Designing an antibody Fv against dimethylamine corrinoid protein 2

The surface this antibody covers is a patch of helices and adjoining loops, where nonpolar side chains lie among charged and polar ones. It belongs to the B12-binding N-terminal domain of dimethylamine corrinoid protein 2 from Methanosarcina acetivorans. All structures and binding outcomes here are computational estimates, and none has been measured.

Target sequence: MASKEELLQELSDAIVSCKKDRVIAAVEKAKEVMEPAEIIEKGLAAGMNQVGTLFERGKLFLPHVMMAADSMTAGVNILEAEMPAGTETKK

Starting antibody: VH: QVQLVQSGAEVKKPGASVKVSCKGSGYTSSIDAIHWVRQAPGQRLEWIGEILLSLELTKYNQKFKGRVTLTVDISASTAYMELSSLRSEDTAVYYCARSNVITGDSIWGQGTLVTVSS VL: DVVMTQSPLSLPVTPGEPASISCRSSQSVVDRKGDDILNWYLQKPGQSPQLLIYGASNRASGVPDRFSGSGSGTDFTLKISRVEAEDVGVYYCMQDLVSPVTFGQGTKVEIK

In silico complex, binder last:
């Protein structure tokens, strides 16, 4: 059984790993125990902040930043897709 | 406390290769990097390279380019350094060190003596 | 490569006296956030290096408060307020902002 802290750490680690499928899986698990805002801010965004620091210090490069950003977008899209389709013309 | 345990001392002939292991505990897939550093007798510490654990992304000191390969087995929490085309000047104690890239906090392995002699 | 220059290279001390070690880098080791990416290590005789100070001034876990670090940019100092017998060894500064990672020459602290 994964604790909230373990799930938040996995969300962050998944972002830093630049593996979209890992981010998706981490978001699917975290949805069961956390609000979407918490997943985004304390998990995914925390991971992106670490990517930014790693990039600044030359530990990873621009393609990795772009892959991490794409992965975060995929995770956020999962969370937004859970909204009911009551106003279906939304963009 | 995390501890790093390195493989034992090695004696090699010139032209051979050596592979040193570095086993940690705890952190698999994190923002930590494993650095490899050597110290020849009576000389300062010399950085060989690093592997960022989350991406398995390597960076090498250009001095060693083409002779060093850094790898990691995340599931076993074990990093490896392989140095090829050994020469007598490669005789040194080889250290691994795990550092948090954000804070700089680190711990070191006990060192592995590699002796290259005819 | 960033050259790290330590002074002095040999520092004989009497137990209970202070000690001070200087480290100069050939270029700034400060990142854009103002953090000094400079560490101090002690290598005791026959042992691996151990971290004392990270980020120029932060003591690593378990390091006695008699050790302190200061400085910024290119000039850094490690101070030991009262040297104890267990503090003998070689002290190294290290920068990890600019690749390759580089170390100072070492300062050998020994009891006179």
């Amino acid at each position: 059984m994964a604790s909230k802290e373990e799930l938040l750490q996995e969300l962050s680690d998944a972002i830093v790993s630049c593996k979209k499928d890992r981010v998706i899986a981490a978001v699917e698990k975290a949805k069961e125990v956390m609000e979407p805002a918490e997943i985004i801010e304390k998990g995914l965004a925390a991971g992106m902040n670490q990517v930014g620091t790693l990039f600044e210090r030359g530990k990873l490069f621009l393609p990795h930043v772009m892959m991490a950003a794409d992965s975060m977008t995929a995770g956020v899209n999962i969370l937004e897709a859970e909204m009911p389709a009551g106003t279906e013309t939304k963009k | 406390q995390v501890q790093l345990v390195q493989s034992g001392a090695e004696v090699k002939k010139p032209g051979a290769s050596v592979k040193v292991s570095c086993k940690g505990s705890g952190y698999t897939s994190s923002i930590d990097a494993i650095h490899w550093v050597r110290q020849a007798p009576g000389q300062r510490l010399e950085w060989i390279g690093e592997i960022l654990l989350s991406l398995e992304l390597t960076k090498y000191n250009q001095k060693f380019k083409g002779r060093v390969t850094l790898t990691v087995d995340i599931s076993a929490s074990t990093a490896y350094m392989e140095l090829s085309s050994l020469r007598s000047e490669d005789t040194a104690v080889y250290y691994c060190a795990r550092s948090n890239v954000i804070t700089g906090d680190s711990i070191w392995g006990q060192g592995t003596l590699v002796t290259v002699s005819s | 490569d960033v050259v790290m220059t330590q002074s002095p290279l040999s520092l004989p001390v009497t137990p209970g006296e202070p000690a001070s070690i200087s480290c100069r880098s050939s270029q700034s080791v400060v990142d854009r956030k103002g953090d000094d990416i400079l560490n101090w290590y002690l290598q005791k005789p026959g042992q691996s290096p151990q971290l004392l100070i990270y980020g120029a001034s932060n003591r690593a876990s378990g390091v006695p408060d008699r050790f302190s670090g200061s400085g910024s940019g290119t000039d850094f100092t490690l101070k030991i307020s009262r040297v104890e017998a267990e503090d003998v060894g070689v002290y190294y500064c290290m920068q990890d902002l600019v690749s390759p990672v580089t170390f100072g020459q070492g300062t050998k602290v020994e009891i006179k």

Antibody residues are marked VH or VL and numbered sequentially along each chain; all other residues are the target's. Each candidate is built from, and compared with, the best design so far, called the parent.

What happens when CDR-H1 receives VH S30A and VH I31V? Predicted affinity is higher, and this candidate becomes the parent. VH Ser30 has no steady contact, whereas alanine rests against target Asp13 and Val16, with a backbone hydrogen bond to Asp13. VH Val31 keeps isoleucine's contact with Val16 and adds Gln50. Compact nonpolar side chains may seat the loop more closely against the helices, though neither replacement can be credited alone.

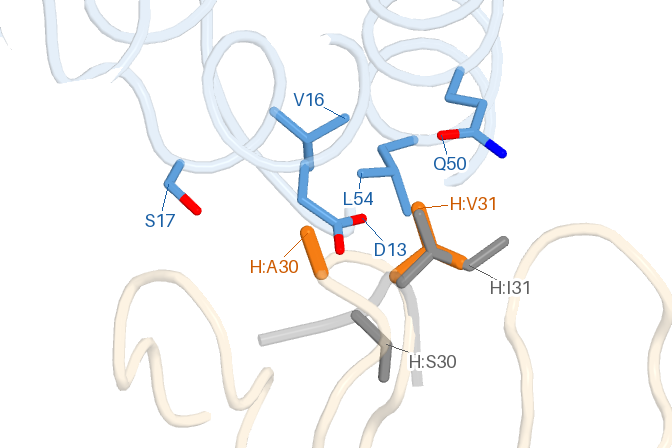
VH S30A and I31V near target Asp13, Val16 and Gln50, with old side chains gray, new ones orange and target residues blue. Here and below, any dashes link polar atoms that lie close in one sampled model; the description keeps to bonds found in a majority of the models.

How does VH T28Y, in the same loop, compare? Predicted affinity is about the same, so the parent stays. Neither threonine nor tyrosine engages the target steadily. Neighboring VH Tyr27 gains a hydrogen bond to Asp13, without evident benefit.

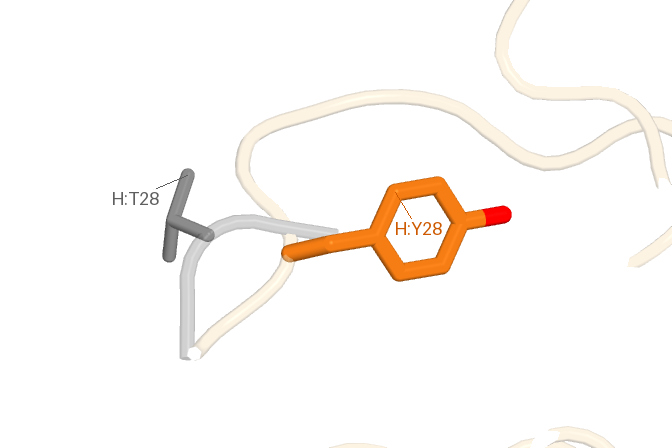
VH T28Y, with no target residue close enough to show.

What follows from VH L57K in CDR-H2 with VH S106T in CDR-H3? The pair lowers predicted affinity. VH Leu57 lies against target Leu60 and His64, and lysine keeps both while reaching Lys59 and Phe61. Despite that wider reach, a positive charge may be unwelcome beside nonpolar groups and another lysine. VH position 106 makes no lasting contact either way, but its influence cannot be excluded.

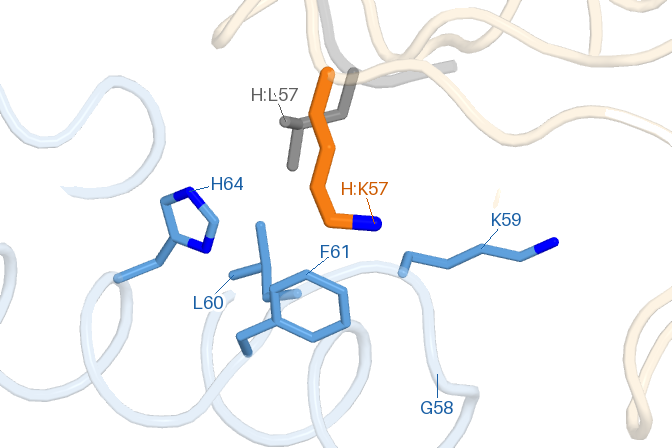
VH L57K beside target Lys59, Leu60, Phe61 and His64.

What about VH L57H? Predicted affinity is again lower. Histidine hydrogen-bonds to the backbone of target Lys59 and touches Phe61, but gives up leucine's contacts with Leu60 and His64. This spot appears to suit a nonpolar side chain better than a polar one.

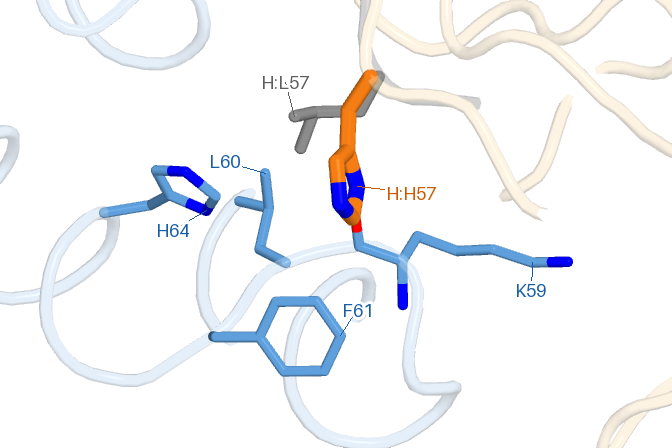
VH L57H with target Lys59, Leu60, Phe61 and His64.

How does a candidate with VH A30T and, in CDR-L1, VL I37L fare? Its predicted affinity is lower. Threonine still meets Asp13 and Val16, with a side-chain hydrogen bond to Asp13 in place of the backbone one. However, VH Val31 loses Val16 and Gln50, and VH Ser54 loses Ser17. Either residue at VL position 37 touches Arg57, so the branched threonine may be displacing its neighbors, although the pairing leaves this uncertain.

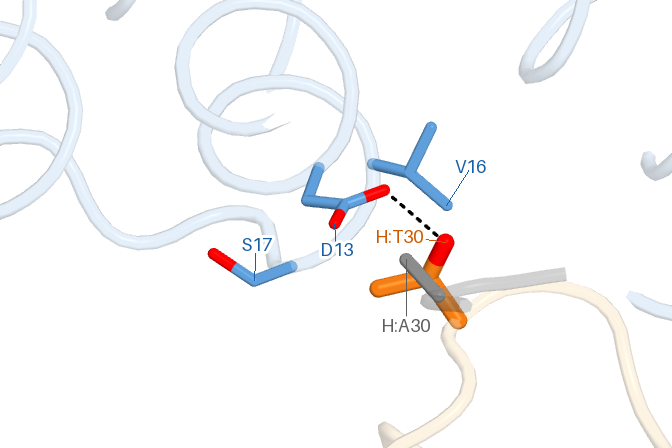
VH A30T near target Asp13, Val16 and Ser17.

What is the effect of VH V31A together with VH L55M in CDR-H2? Predicted affinity falls. Alanine only grazes Gln50, where valine sits against both Gln50 and Val16. Methionine retains leucine's contacts with Ser17, Cys18 and His64, but not Leu60. Either loss could matter, even though VH Leu52 picks up Leu60 and VH Tyr27 gains a hydrogen bond to Asp13.

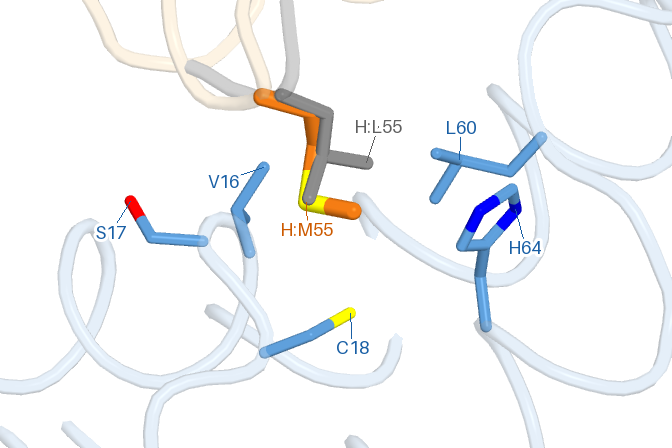
VH L55M among target Ser17, Cys18, Leu60 and His64.

What does VH V101E do in CDR-H3? It raises predicted affinity and is carried forward in the new parent. Valine touches target Leu54 and Lys59 and makes a backbone hydrogen bond to Arg57. Glutamate gives up Leu54, keeps the other interactions and adds a salt bridge to Lys59. Its negative charge probably complements this basic stretch of the target.

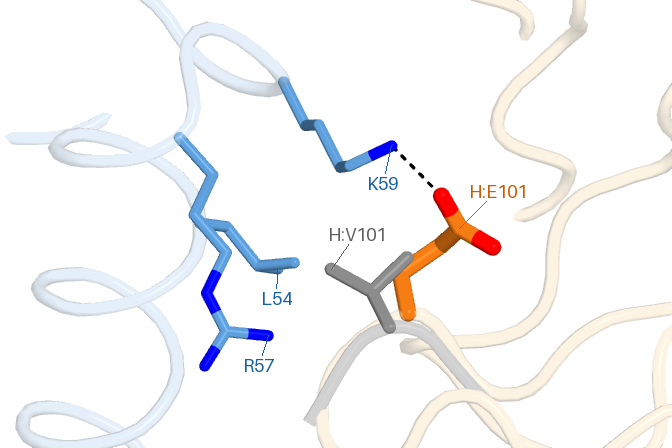
VH V101E beside target Leu54, Arg57 and Lys59.

Where does VH L55V leave the design? Predicted affinity is essentially unchanged, and the parent is retained. The shorter valine holds Ser17 and His64 but loses Cys18, while the backbone hydrogen bond between VH Ala30 and Asp13 also disappears. Neither lost interaction seems indispensable here.

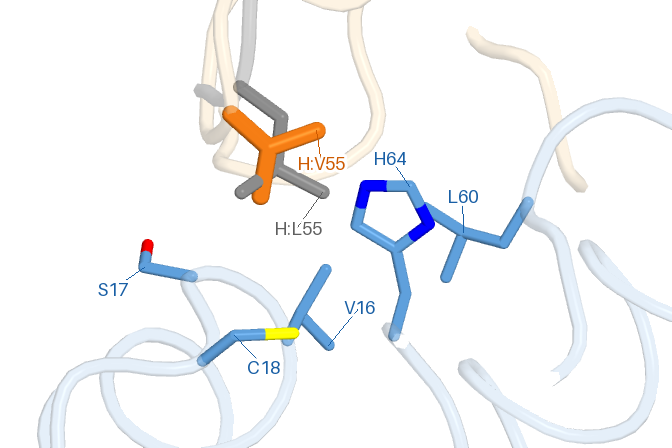
VH L55V near target Ser17, Cys18 and His64.

What comes of combining VH A30H with VL K33H in CDR-L1? Predicted affinity is far lower. VH His30 touches Asp13 and hydrogen-bonds to Arg22, but lacks alanine's backbone bond and Val16 contact. VL His33 exchanges lysine's hydrogen bond to Thr53 for bonding and packing with Glu56. Elsewhere, VH Val31 loses Val16, VH Ser54 loses Ser17 and VL Ile37 loses Arg57, while VH Glu50 gains packing against target Lys59. The rings may unsettle both parts of the interface, but their shares cannot be separated here.

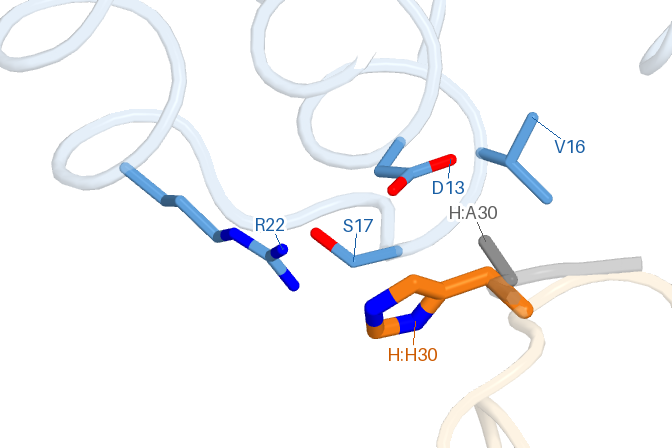
VH A30H with target Asp13, Val16, Ser17 and Arg22.

How does the design respond to VL L97I in CDR-L3? Predicted affinity holds level, and leucine stays. Isoleucine settles against Arg57, which leucine merely brushes, but the closer contact brings no clear advantage.

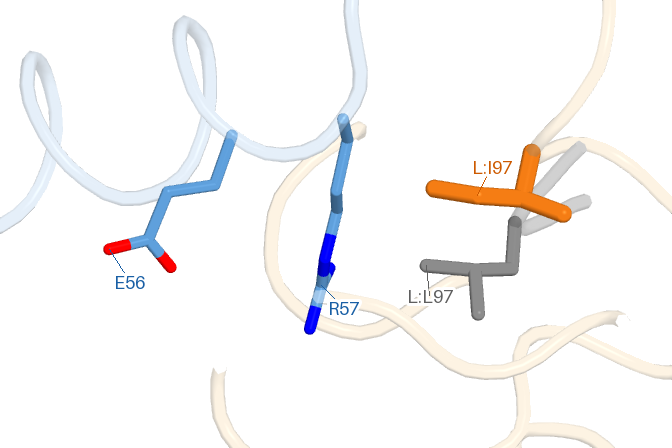
VL L97I beside target Glu56 and Arg57.

And VL V98I, next along that loop? This candidate roughly matches the parent in predicted affinity and is not kept. Neither side chain has a stable target contact, and the loss of packing between VL Ile37 and Arg57 appears tolerable.

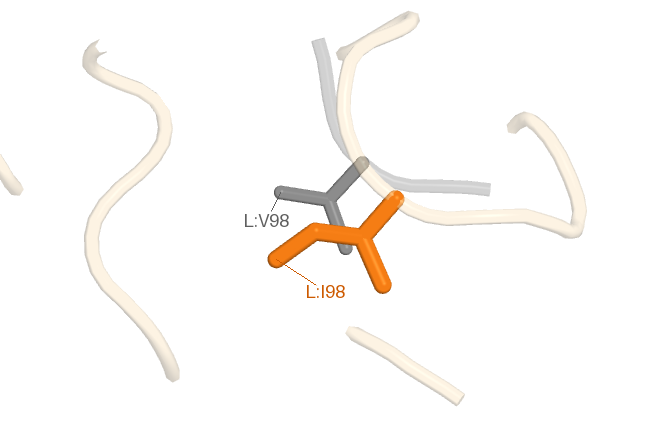
VL V98I, with no target residue near enough to draw.

What results from VH A30S with VH S54A in CDR-H2? The result is lower predicted affinity. VH Ser30 touches Asp13 and Val16 and, like threonine, hydrogen-bonds to Asp13 through its side chain. VH Ala54 only skims Ser17 and Lys19, where serine rests against Ser17. VH Val31 also loses Val16 and Gln50, and VH Leu55 loses Ser17. Both loops seem less well seated, and either replacement may be responsible.

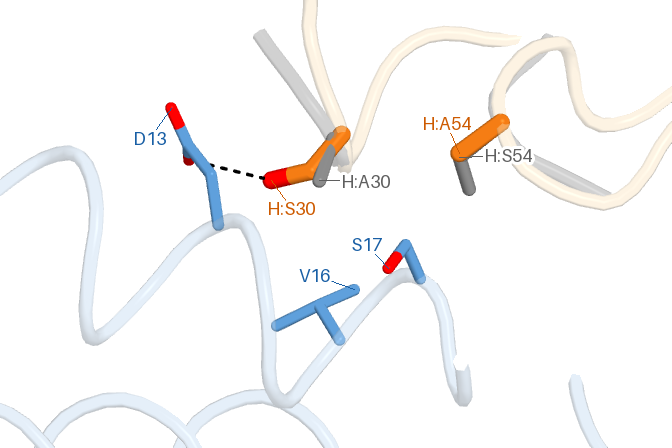
VH A30S and S54A near target Asp13, Val16 and Ser17.

How does VH S54M compare with the parent? Predicted affinity is lower. Despite its length, methionine makes only glancing contact with Ser17 and Arg22. The small, polar serine apparently fits against Ser17 in a way that neither methionine nor alanine reproduces.

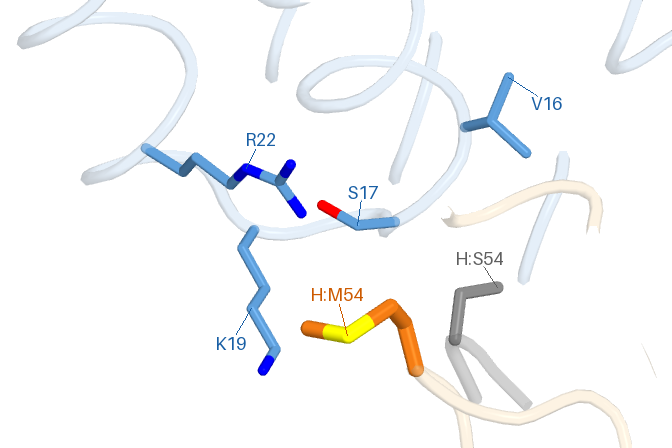
VH S54M with target Ser17, Lys19 and Arg22.

What happens with VH L55Y plus VL R32A in CDR-L1? Together they lower predicted affinity. Tyrosine keeps Cys18 and His64, adds Leu60 and Val16, and hydrogen-bonds to the Val16 backbone, but leaves Ser17. Alanine removes arginine's salt bridge and most of its contact with Glu56. VH Ser54 also loses Ser17, and VL Ile37 loses Arg57. The missing charge pair, the bulky ring or both could explain the decline.

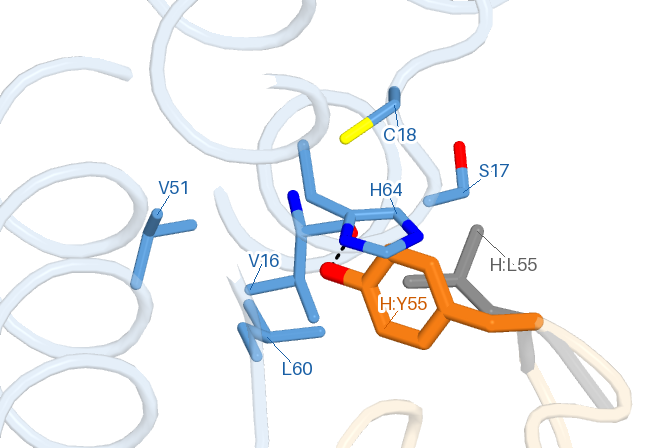
VH L55Y among target Val16, Ser17, Cys18, Leu60 and His64.

What does VH A30H do alone? Predicted affinity drops. Histidine touches and hydrogen-bonds to Asp13, but alanine's backbone bond and Val16 contact vanish, and VH Ser54 loses Ser17. The ring is probably too large for this position. The decline is smaller than with VL K33H present, suggesting that the VL replacement adds harm in that pairing.

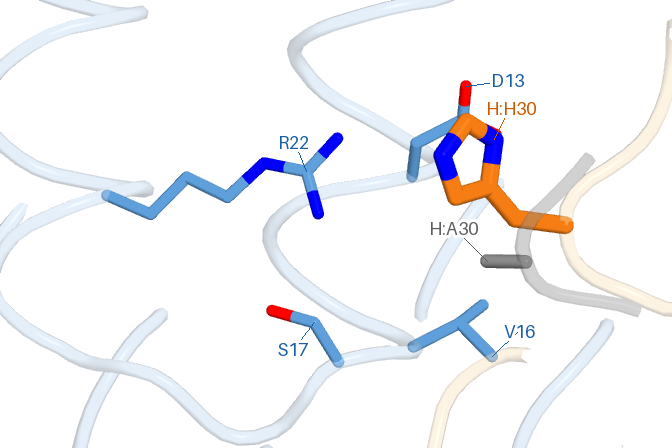
VH A30H near target Asp13, Val16, Ser17 and Arg22.

The best design overall carries VH S30A, I31V and V101E. Its predicted affinity is far higher than that of the starting antibody, and its interface is modelled with confidence.

Final antibody: VH: QVQLVQSGAEVKKPGASVKVSCKGSGYTSAVDAIHWVRQAPGQRLEWIGEILLSLELTKYNQKFKGRVTLTVDISASTAYMELSSLRSEDTAVYYCARSNEITGDSIWGQGTLVTVSS VL: DVVMTQSPLSLPVTPGEPASISCRSSQSVVDRKGDDILNWYLQKPGQSPQLLIYGASNRASGVPDRFSGSGSGTDFTLKISRVEAEDVGVYYCMQDLVSPVTFGQGTKVEIK

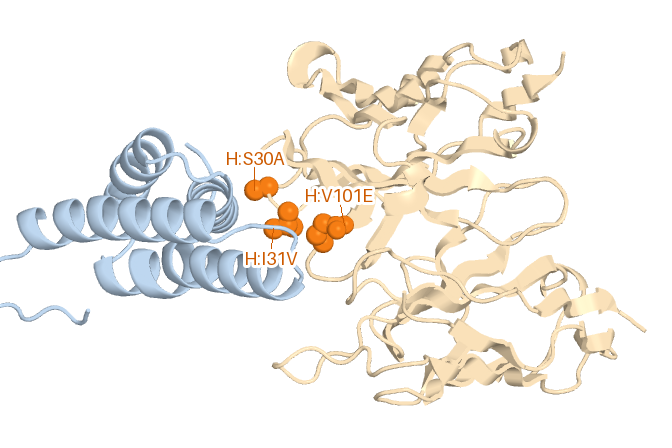
The whole final complex, with the target pale blue, the antibody pale orange and the side chains from VH S30A, I31V and V101E as orange spheres.

Against target Asp13, Val16 and Gln50, the predictions favor compact nonpolar residues, with VH Ala30 and Val31 supported as a pair. In CDR-H2 they favor small VH Ser54 against Ser17 and aliphatic side chains at VH positions 55 and 57, around Cys18, Phe61 and His64. Leucine serves at both, and valine is tolerated at 55.

Around target Glu56, Arg57 and Lys59, the predictions favor complementary charges. The clearest evidence is VH Glu101, which joins VH Glu50 and VL Asp96 in pairing with target Lys59. The final model also pairs VL Asp31 with Arg57 and VL Arg32 with Glu56, while VL Lys33 hydrogen-bonds to Thr53 and VH Ile102 covers Gln50, Thr53 and Leu54, though none of these is tested alone.

The predictions argue against larger or polar residues at VH position 30, methionine at VH position 54 and polar or basic residues at VH position 57, and they suggest caution in replacing VL Arg32 or Lys33. On this surface, a new hydrogen bond does not appear to repay the loss of surrounding packing.